Mutating an antibody Fv against a Verruc_Plancto-restricted protein

The target is a Verruc_Plancto-restricted protein from a Planctomycetota bacterium: MNDALEERLGTLCRRDPRYTRNAYTFVLEALDRTIQRLEAARTTSRHVGGKELLAGIRDFGRERFGPMAKEVFNHWGVLATEDFGQIVFNMISIGLLQRRPQDSIQDFADGYDFERVFERDYRVRVPWEELKS

The starting Fv is: VH: DVQLQESGPSLVKPSQTLSLTCSVTGDSGNFLEQSWIRKFPGNRLEYMGYVYFTGSSHYNPSLKSRISITRDTSKNQYYLDLNSVTTEDTATYYCANNIMSYWGQGTLVTVSA VL: DIVLTQSPATLSVTPGNSVSLSCRASQSVKQSLHWYQQKSHESPRLLIKFANELESGIPSRFSGSGSGTDFTLSINSVETEDFGMYFCQQDENRPLTFGGGTKLEIK

Predicted complex (target, then binder):
Amino acid sequence: MNDALEERLGTLCRRDPRYTRNAYTFVLEALDRTIQRLEAARTTSRHVGGKELLAGIRDFGRERFGPMAKEVFNHWGVLATEDFGQIVFNMISIGLLQRRPQDSIQDFADGYDFERVFERDYRVRVPWEELKS
Amino acid sequence: DVQLQESGPSLVKPSQTLSLTCSVTGDSGNFLEQSWIRKFPGNRLEYMGYVYFTGSSHYNPSLKSRISITRDTSKNQYYLDLNSVTTEDTATYYCANNIMSYWGQGTLVTVSA
Amino acid sequence: DIVLTQSPATLSVTPGNSVSLSCRASQSVKQSLHWYQQKSHESPRLLIKFANELESGIPSRFSGSGSGTDFTLSINSVETEDFGMYFCQQDENRPLTFGGGTKLEIK
Repeated sequence: MNDALEERLGTLCRRDPRYTRNAYTFVLEALDRTIQRLEAARTTSRHVGGKELLAGIRDFGRERFGPMAKEVFNHWGVLATEDFGQIVFNMISIGLLQRRPQDSIQDFADGYDFERVFERDYRVRVPWEELKS
Repeated sequence: DVQLQESGPSLVKPSQTLSLTCSVTGDSGNFLEQSWIRKFPGNRLEYMGYVYFTGSSHYNPSLKSRISITRDTSKNQYYLDLNSVTTEDTATYYCANNIMSYWGQGTLVTVSA
Repeated sequence: DIVLTQSPATLSVTPGNSVSLSCRASQSVKQSLHWYQQKSHESPRLLIKFANELESGIPSRFSGSGSGTDFTLSINSVETEDFGMYFCQQDENRPLTFGGGTKLEIK
């Protein structure tokens, strides 16, 4: 399992050198966290759409990387939410994820600005840091 | 080329725990989820739940807290434990991959005193 | 839970004729409806995914249609190897559910 998944990630990185392995594993972990959240809220929907996944990526990125999330994503080759869309569709293209007929890469377009949601929002939530400077 | 095979006891007494193993061989690189499904006498199928590659498990609410689905990645094996079984748990049990395009052969488990 | 009602429960057909099997959902599952075949002593086999997408390796005499609550599996010119059970399955809503099945048998 681990060796076989690592082989798939290697294939993805060879086919699209823009993104690192960490970008793919992060998206898969964010998907799992989003599904867990939907189950905890007792929603009946099984499908996580692109907008829901982007919200989950934002929340998980804040939790894991805080104000450094943009810099971490940029290191992975992810510059905008559209890149997460490409990562998802790269995984669909090799059968790692399943595409529903209504799924579109356009669901990831114009999602949110990384600087705004990871840097500006962080300052609002931790005002004591700004008062010291 | 992927093969899944269920193994475990074919007879379990009421109130005991039913424990099954799914062994996966071949190229399982697209397996993010491993599911368990059962088929009752009379051809009724029930989705039981799955385990994700992270170790997270997700269950059919009808089975509530008496089900456990786990994995051992070093052995490429997946496990089903169903507690406090009754005769109504008599069924053929299948393991399957995340898109249910690969299924094991199935194993019949009878719950009888 | 979403209930999938399949009809008829049993469908008798002479090989060479065409048939249609019905699956009705208790609420909309959009296009997240899949069809399986299960022959005696075999595991289920995926035939159609997302209502109308033929799975690789499945003969073209199988086709699917429908969306929302009403779905149909069609078999043009039934062959002797097609006899067995047919199940629909939805994965739009948790938990995933299956229909009660249609038995396709020789007339």

The site combines helical residues, including L5, R8, L28, D32 and E39, with the loops around T44 to H47 and L96 to P101. Target residues carry no prefix, while H: and L: mark the antibody's heavy and light chains, each numbered sequentially. All structures and binding outcomes here come from computation, not measurement. Each variant is made from and compared with the reference, the best design so far.

We begin with H:S28N+H:T54P. H:S28 grazes A4, and H:T54 hydrogen-bonds to D32. Predicted binding is weaker. H:N28 reaches R8 through its backbone, the proline rests against E29 and D32, and H:Y52 loses its bond to the L28 backbone. Proline cannot donate a hydrogen bond to D32, which may be the cost.

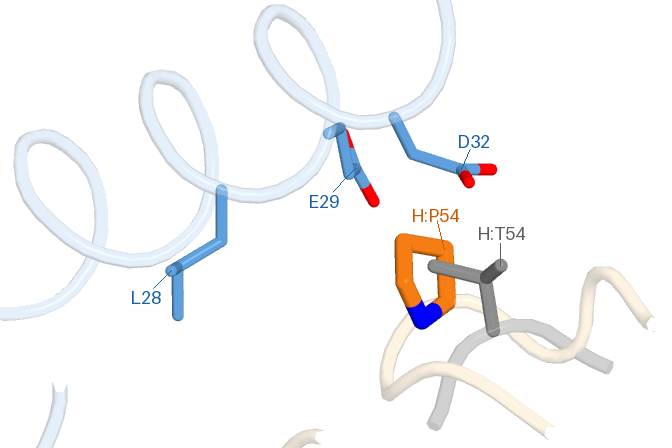
H:T54P near L28, E29 and D32, with the old side chain gray, the new one orange and target residues blue. Here and below, any dashes link polar atoms that lie close in one sampled model; some don't hold up in repeat predictions, and the text doesn't count them.

In H:Y50L+L:N93V, the original tyrosine brushes I35 and R46, and the asparagine hydrogen-bonds to the backbone and side chain of T44. The variant ranks worse. H:L50 has no lasting contact, L:V93 only skims T44, and L:R94 loses its bonds to the T43 and S45 backbone. Valine's lack of polar groups probably suits this loop poorly.

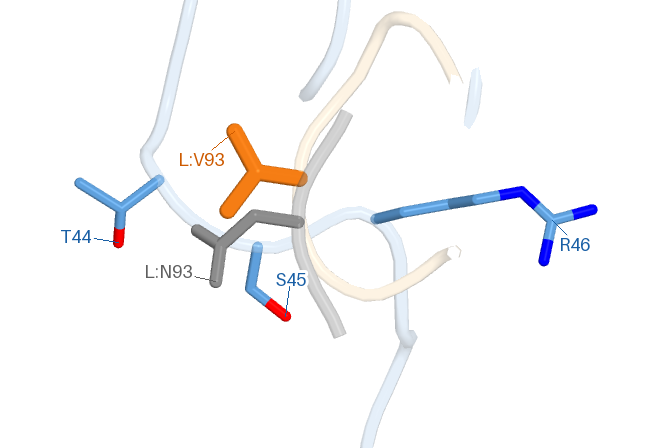
L:N93V beside T44, S45 and R46.

L:E53F+L:R94S replaces a glutamate lightly touching P101 and an arginine that lies against E39 and R46 while hydrogen-bonding to L38, T43, T44 and S45. Computed binding goes down. L:F53 packs against P101, but L:S94 hardly reaches E39 or R46. Serine may be too small here, though either mutation could be responsible.

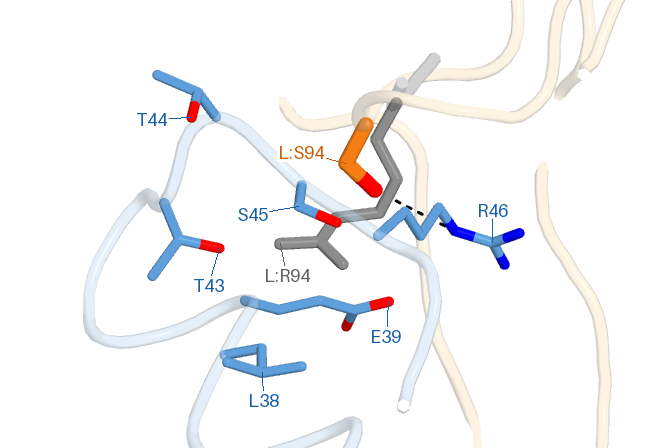
L:R94S with L38, E39 and T43 to R46.

H:D27E+H:F53Y changes an aspartate salt-bridged to R8 and a ring seated on L5 and L28. Predicted binding is about the same, so the reference stays. H:E27 loses the salt bridge, while H:Y53 keeps both leucine contacts. That bridge therefore seems dispensable.

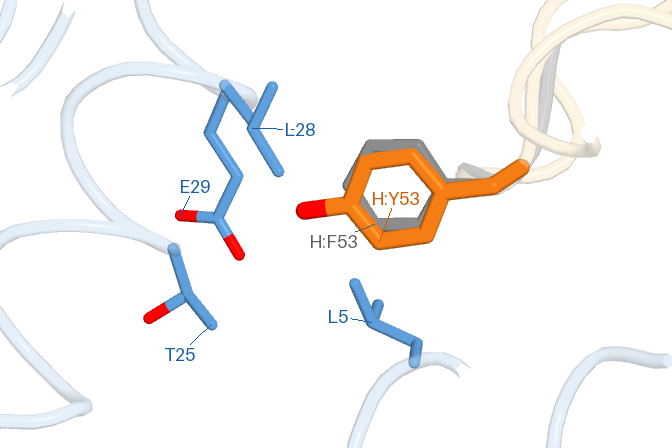
H:F53Y among L5, T25, L28 and E29.

H:Y50I+L:F50G alters the tyrosine near I35 and R46 and a phenylalanine lying along Q98 to P101. It ranks far worse. The complex cannot be modelled reliably, so its contacts are unknown. Glycine leaves no side chain to cover that loop, a plausible cause alongside the missing tyrosine.

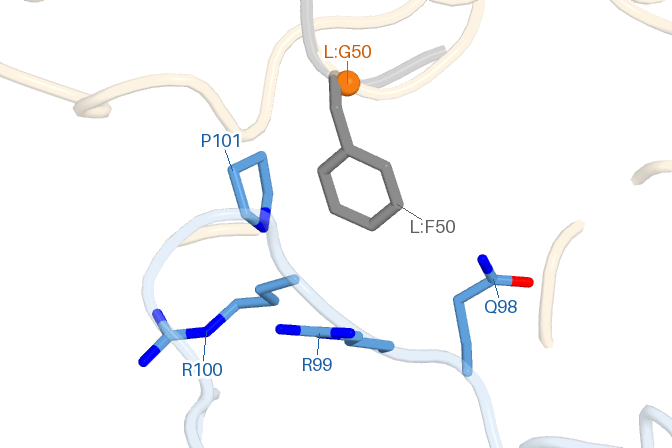
L:F50G overlaid on the reference pose, beside Q98 to P101.

H:Y50S+L:R94Y exchanges the same tyrosine and the arginine bonded to the T44 loop. The pair is predicted to impair binding. L:Y94 keeps the backbone bond to T44 and bonds to R46, but H:S50 makes no stable contact. Elsewhere, H:Y52 loses its L28 bond, and packing appears at D32 and N2. The loss of H:Y50 may matter as much as the change at L:94.

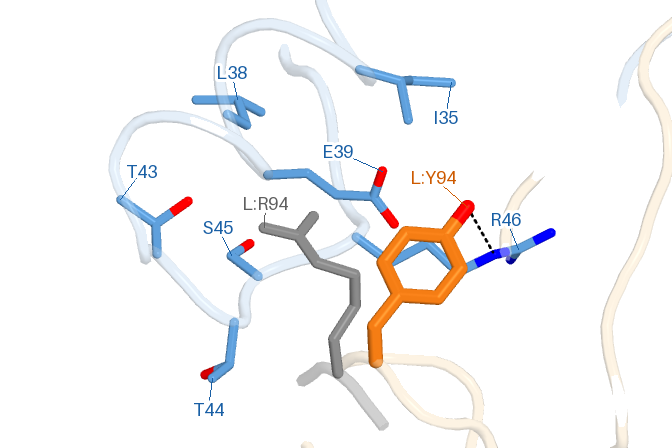
L:R94Y with I35, L38, E39 and T43 to R46.

In H:L32F+H:Y50F, the leucine starts in a hydrophobic patch of L5, L28 and L96, with the tyrosine again near I35 and R46. Predicted binding is weaker. H:F32 meets L28, L31 and L97 instead, H:F53 leaves L5, L:R94 loses bonds to the loop backbone, and H:F50 finds no steady partner. Extra bulk at H:32 may shift the fit, or the hydroxyl at H:50 may be missed.

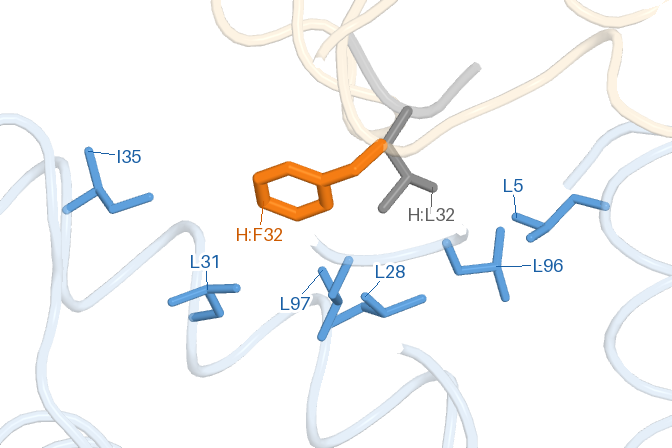
H:L32F among L5, L28, L31, I35, L96 and L97.

H:Y52D+L:R94K replaces a tyrosine that bonds to the L28 backbone and leans on D32, along with the arginine at the T44 loop. Computed binding goes down sharply. No dependable pose emerges, but an aspartate beside D32 would be expected to repel it, so the lysine need not be at fault.

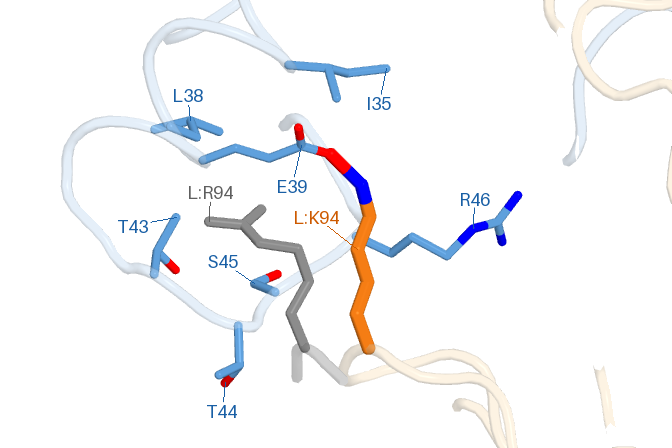
L:R94K with I35, L38, E39 and T43 to R46.

In H:N30S+H:H58N, the original asparagine bonds to R8 and the I94 backbone and touches G95, while the histidine bonds to and packs against E39. The ranking is essentially unchanged, and the starting design remains the reference. H:S30 merely brushes G95, and H:N58 preserves the E39 bond. The H:N30 side chain may contribute less than its contacts suggest.

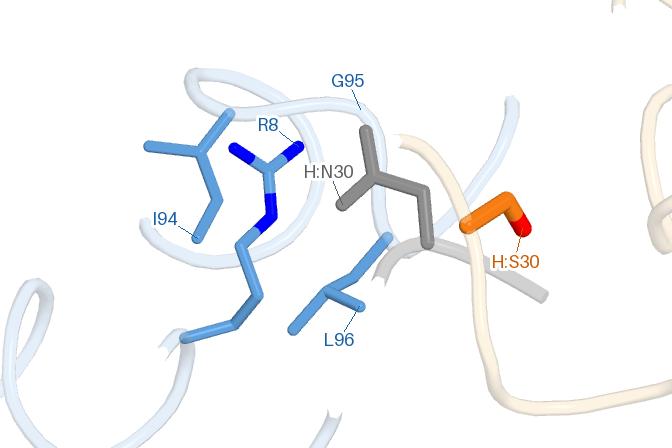
H:N30S beside R8 and I94 to L96.

H:F53L+L:E92M changes the ring on L5 and L28 and a glutamate that salt-bridges R100 and shares a backbone bond with R46. Predicted binding is much weaker. H:L53 retains only L28 and L:M92 only the backbone bond, although new contacts form elsewhere with L97, D32 and R100. Reduced hydrophobic coverage, the missing charge near basic residues, or both could explain it.

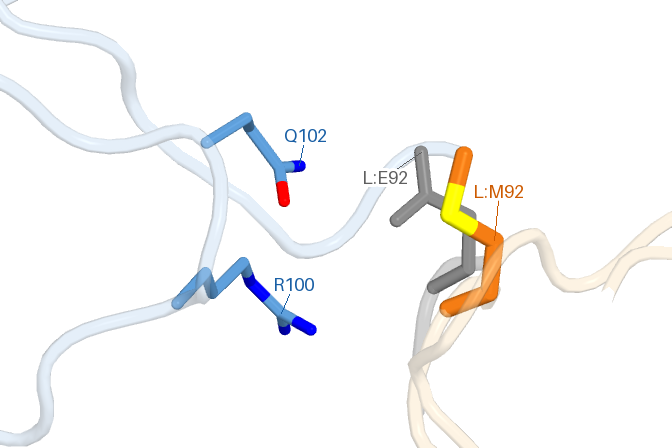
L:E92M with R100 and Q102.

H:N30G+L:R94Q revisits the asparagine bonded to R8 and I94 and the arginine bonded to the T44 loop. This variant ranks better and becomes the reference. H:G30 bonds to R8 through its backbone, and L:Q94 keeps the T44 backbone bond and R46 packing. In the framework, H:T73 now meets M1 and H:N76 bonds to N2. Glycine may let the heavy chain settle closer, and glutamine removes a positive charge beside R46, but their effects cannot be separated.

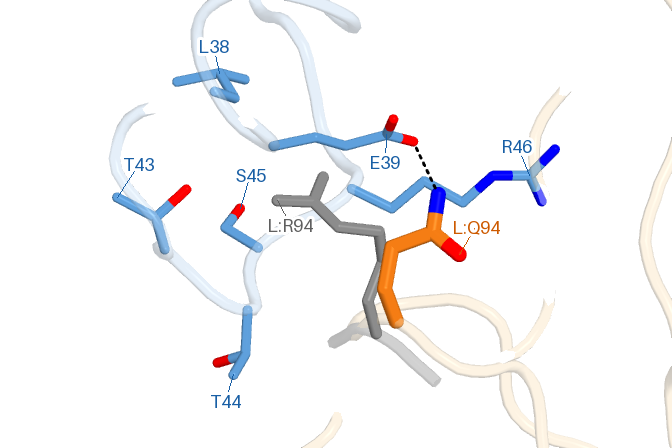
L:R94Q with L38, E39 and T43 to R46.

On that background comes H:Y52R+H:T54S+L:Q94F. The tyrosine contacts L28 and D32, the threonine bonds to D32, and the glutamine contacts T44 and R46. Computed binding goes up, and all three mutations carry forward. H:R52 forms a salt bridge with D32, and H:S54 keeps the bond to it, though H:S56 loses its own. H:Y50 gains a bond to E39, H:F53 reaches D32, and L:F94 only grazes T44. Charge pairing is a likely contributor, consistent with the poor showing of the variant with aspartate at H:52.

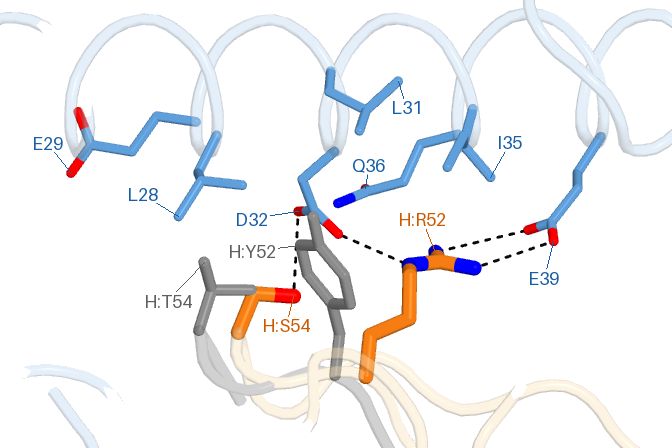
H:Y52R+H:T54S along the target's L28 to E39 stretch, including D32 and Q36.

H:G29I+L:S32T+L:N93Y replaces a glycine just touching A4, a serine just touching H47 and the asparagine bonded to T44. It is predicted to weaken binding. L:Y93 lies against T44 and S45 without hydrogen bonds, L:T32 packs against H47, and L:E92 gains S45. H:I29 skims R8 and G95, while nearby residues lose contacts with R8, L97 and L5. The new packing probably cannot repay the lost T44 bonds and a disturbed heavy-chain loop.

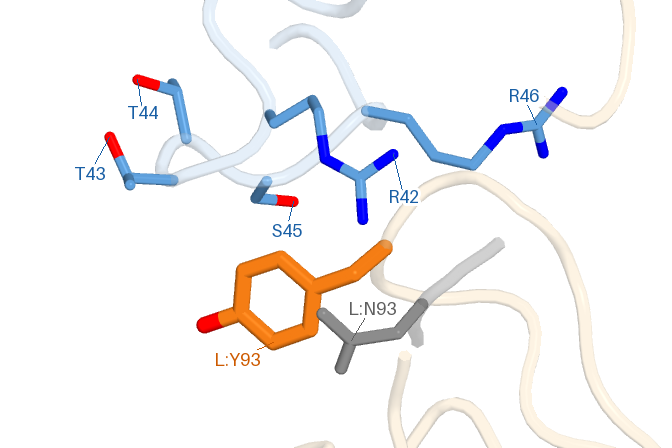
L:N93Y beside R42 to R46.

H:G29I+H:G30T changes the glycine near A4 and its neighbour, whose backbone bonds to R8. The variant ranks far worse. H:I29 packs against G95 and H:T30 against A4 and L5, but the R8 bond, the H:F53 contact with L5 and the framework bonds to N2 disappear. Branched side chains may deny this loop the shape it needs.

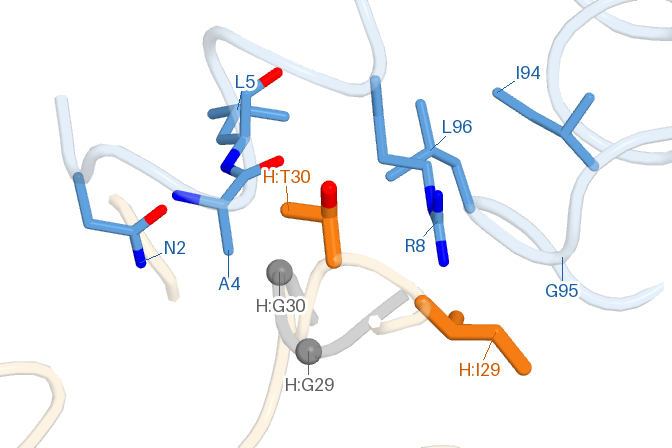
H:G29I+H:G30T with N2, A4, L5, R8 and I94 to L96.

In H:S57T+H:H58N, the serine has no regular target contact, and the histidine bonds to and rests on E39. Predicted binding is stronger, making this the reference. H:T57 still has no partner, and H:N58 keeps the E39 bond. H:Y50 now packs against E39, H:S56 regains D32 and L:D91 gains a bond to H47, while L:N93 loses its T44 packing. H:H58N brought no gain alongside H:N30S, so the benefit may be indirect, depending on H:T57 or the changed surroundings.

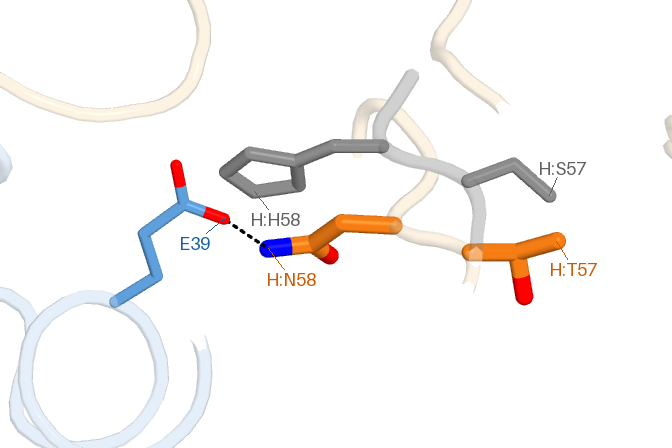
H:S57T+H:H58N with E39.

H:S54Y+L:K49I+L:D91W replaces the serine bonded to D32, a framework lysine brushing Q98 and the aspartate bonded to H47. Computed binding goes down steeply. H:Y54 trades D32 for T25, L28 and E29. L:W91 keeps the backbone bond to H47 but swaps the side-chain bond for packing, and L:I49 still brushes Q98. R8 passes from H:G30 to H:D27, H:L32 leaves L5, and H:F53 leaves D32. The large rings probably disrupt places better suited to small polar groups.

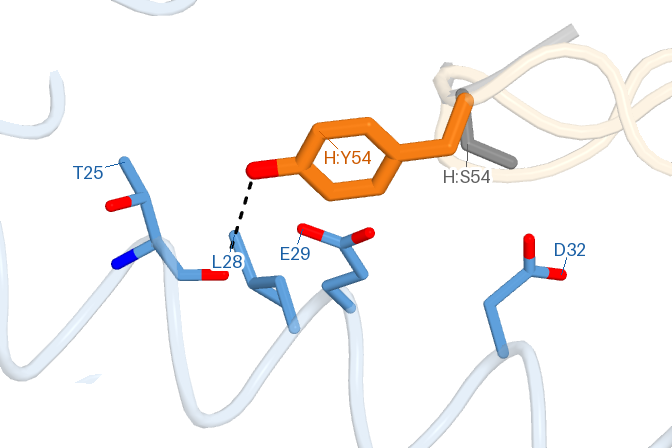
H:S54Y with T25, L28, E29 and D32.

The best design carries H:N30G+H:Y52R+H:T54S+H:S57T+H:H58N+L:R94F. It ranks far better than the start, and its interface is predicted with confidence: VH: DVQLQESGPSLVKPSQTLSLTCSVTGDSGGFLEQSWIRKFPGNRLEYMGYVRFSGSTNYNPSLKSRISITRDTSKNQYYLDLNSVTTEDTATYYCANNIMSYWGQGTLVTVSA VL: DIVLTQSPATLSVTPGNSVSLSCRASQSVKQSLHWYQQKSHESPRLLIKFANELESGIPSRFSGSGSGTDFTLSINSVETEDFGMYFCQQDENFPLTFGGGTKLEIK

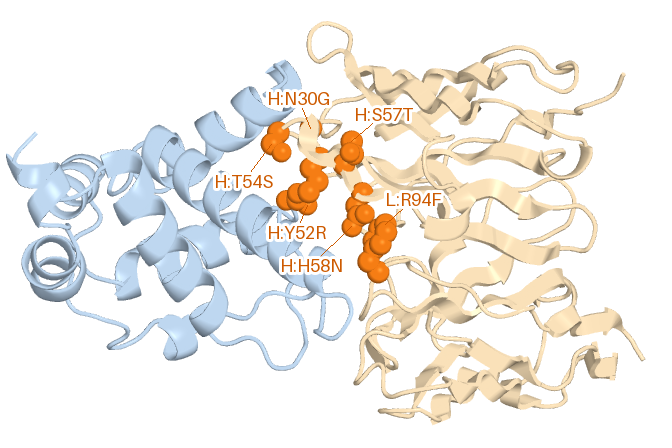
The whole final complex, with the target pale blue, the binder pale orange and side chains that differ from the start as orange spheres.

The predictions favor a binder that meets the target's acidic helix with positive charge and hydrogen bonds. That means arginine at H:52 and small hydroxyl side chains at H:54 and H:56 for D32, with H:Y50 and H:N58 for E39. The L5 and L28 patch suits leucine at H:32 and an aromatic ring at H:53, while glycines at H:29 and H:30 accompany framework contacts with N2. On the light chain, they favor L:F50 against Q98 to P101, and polar L:D91, L:E92 and L:N93 along T44 to H47. L:94 can be glutamine or phenylalanine, despite arginine's richer bonding.

Because mutations always come in combination here, preferences at single positions remain inferences. With that caution, the predictions argue against replacing H:Y50, putting an acid at H:52, using proline or a large ring at H:54, and adding branched side chains at H:29 and H:30. They also disfavor stripping the ring from L:50 or trading the polar groups at L:91 to L:93 for hydrophobic bulk.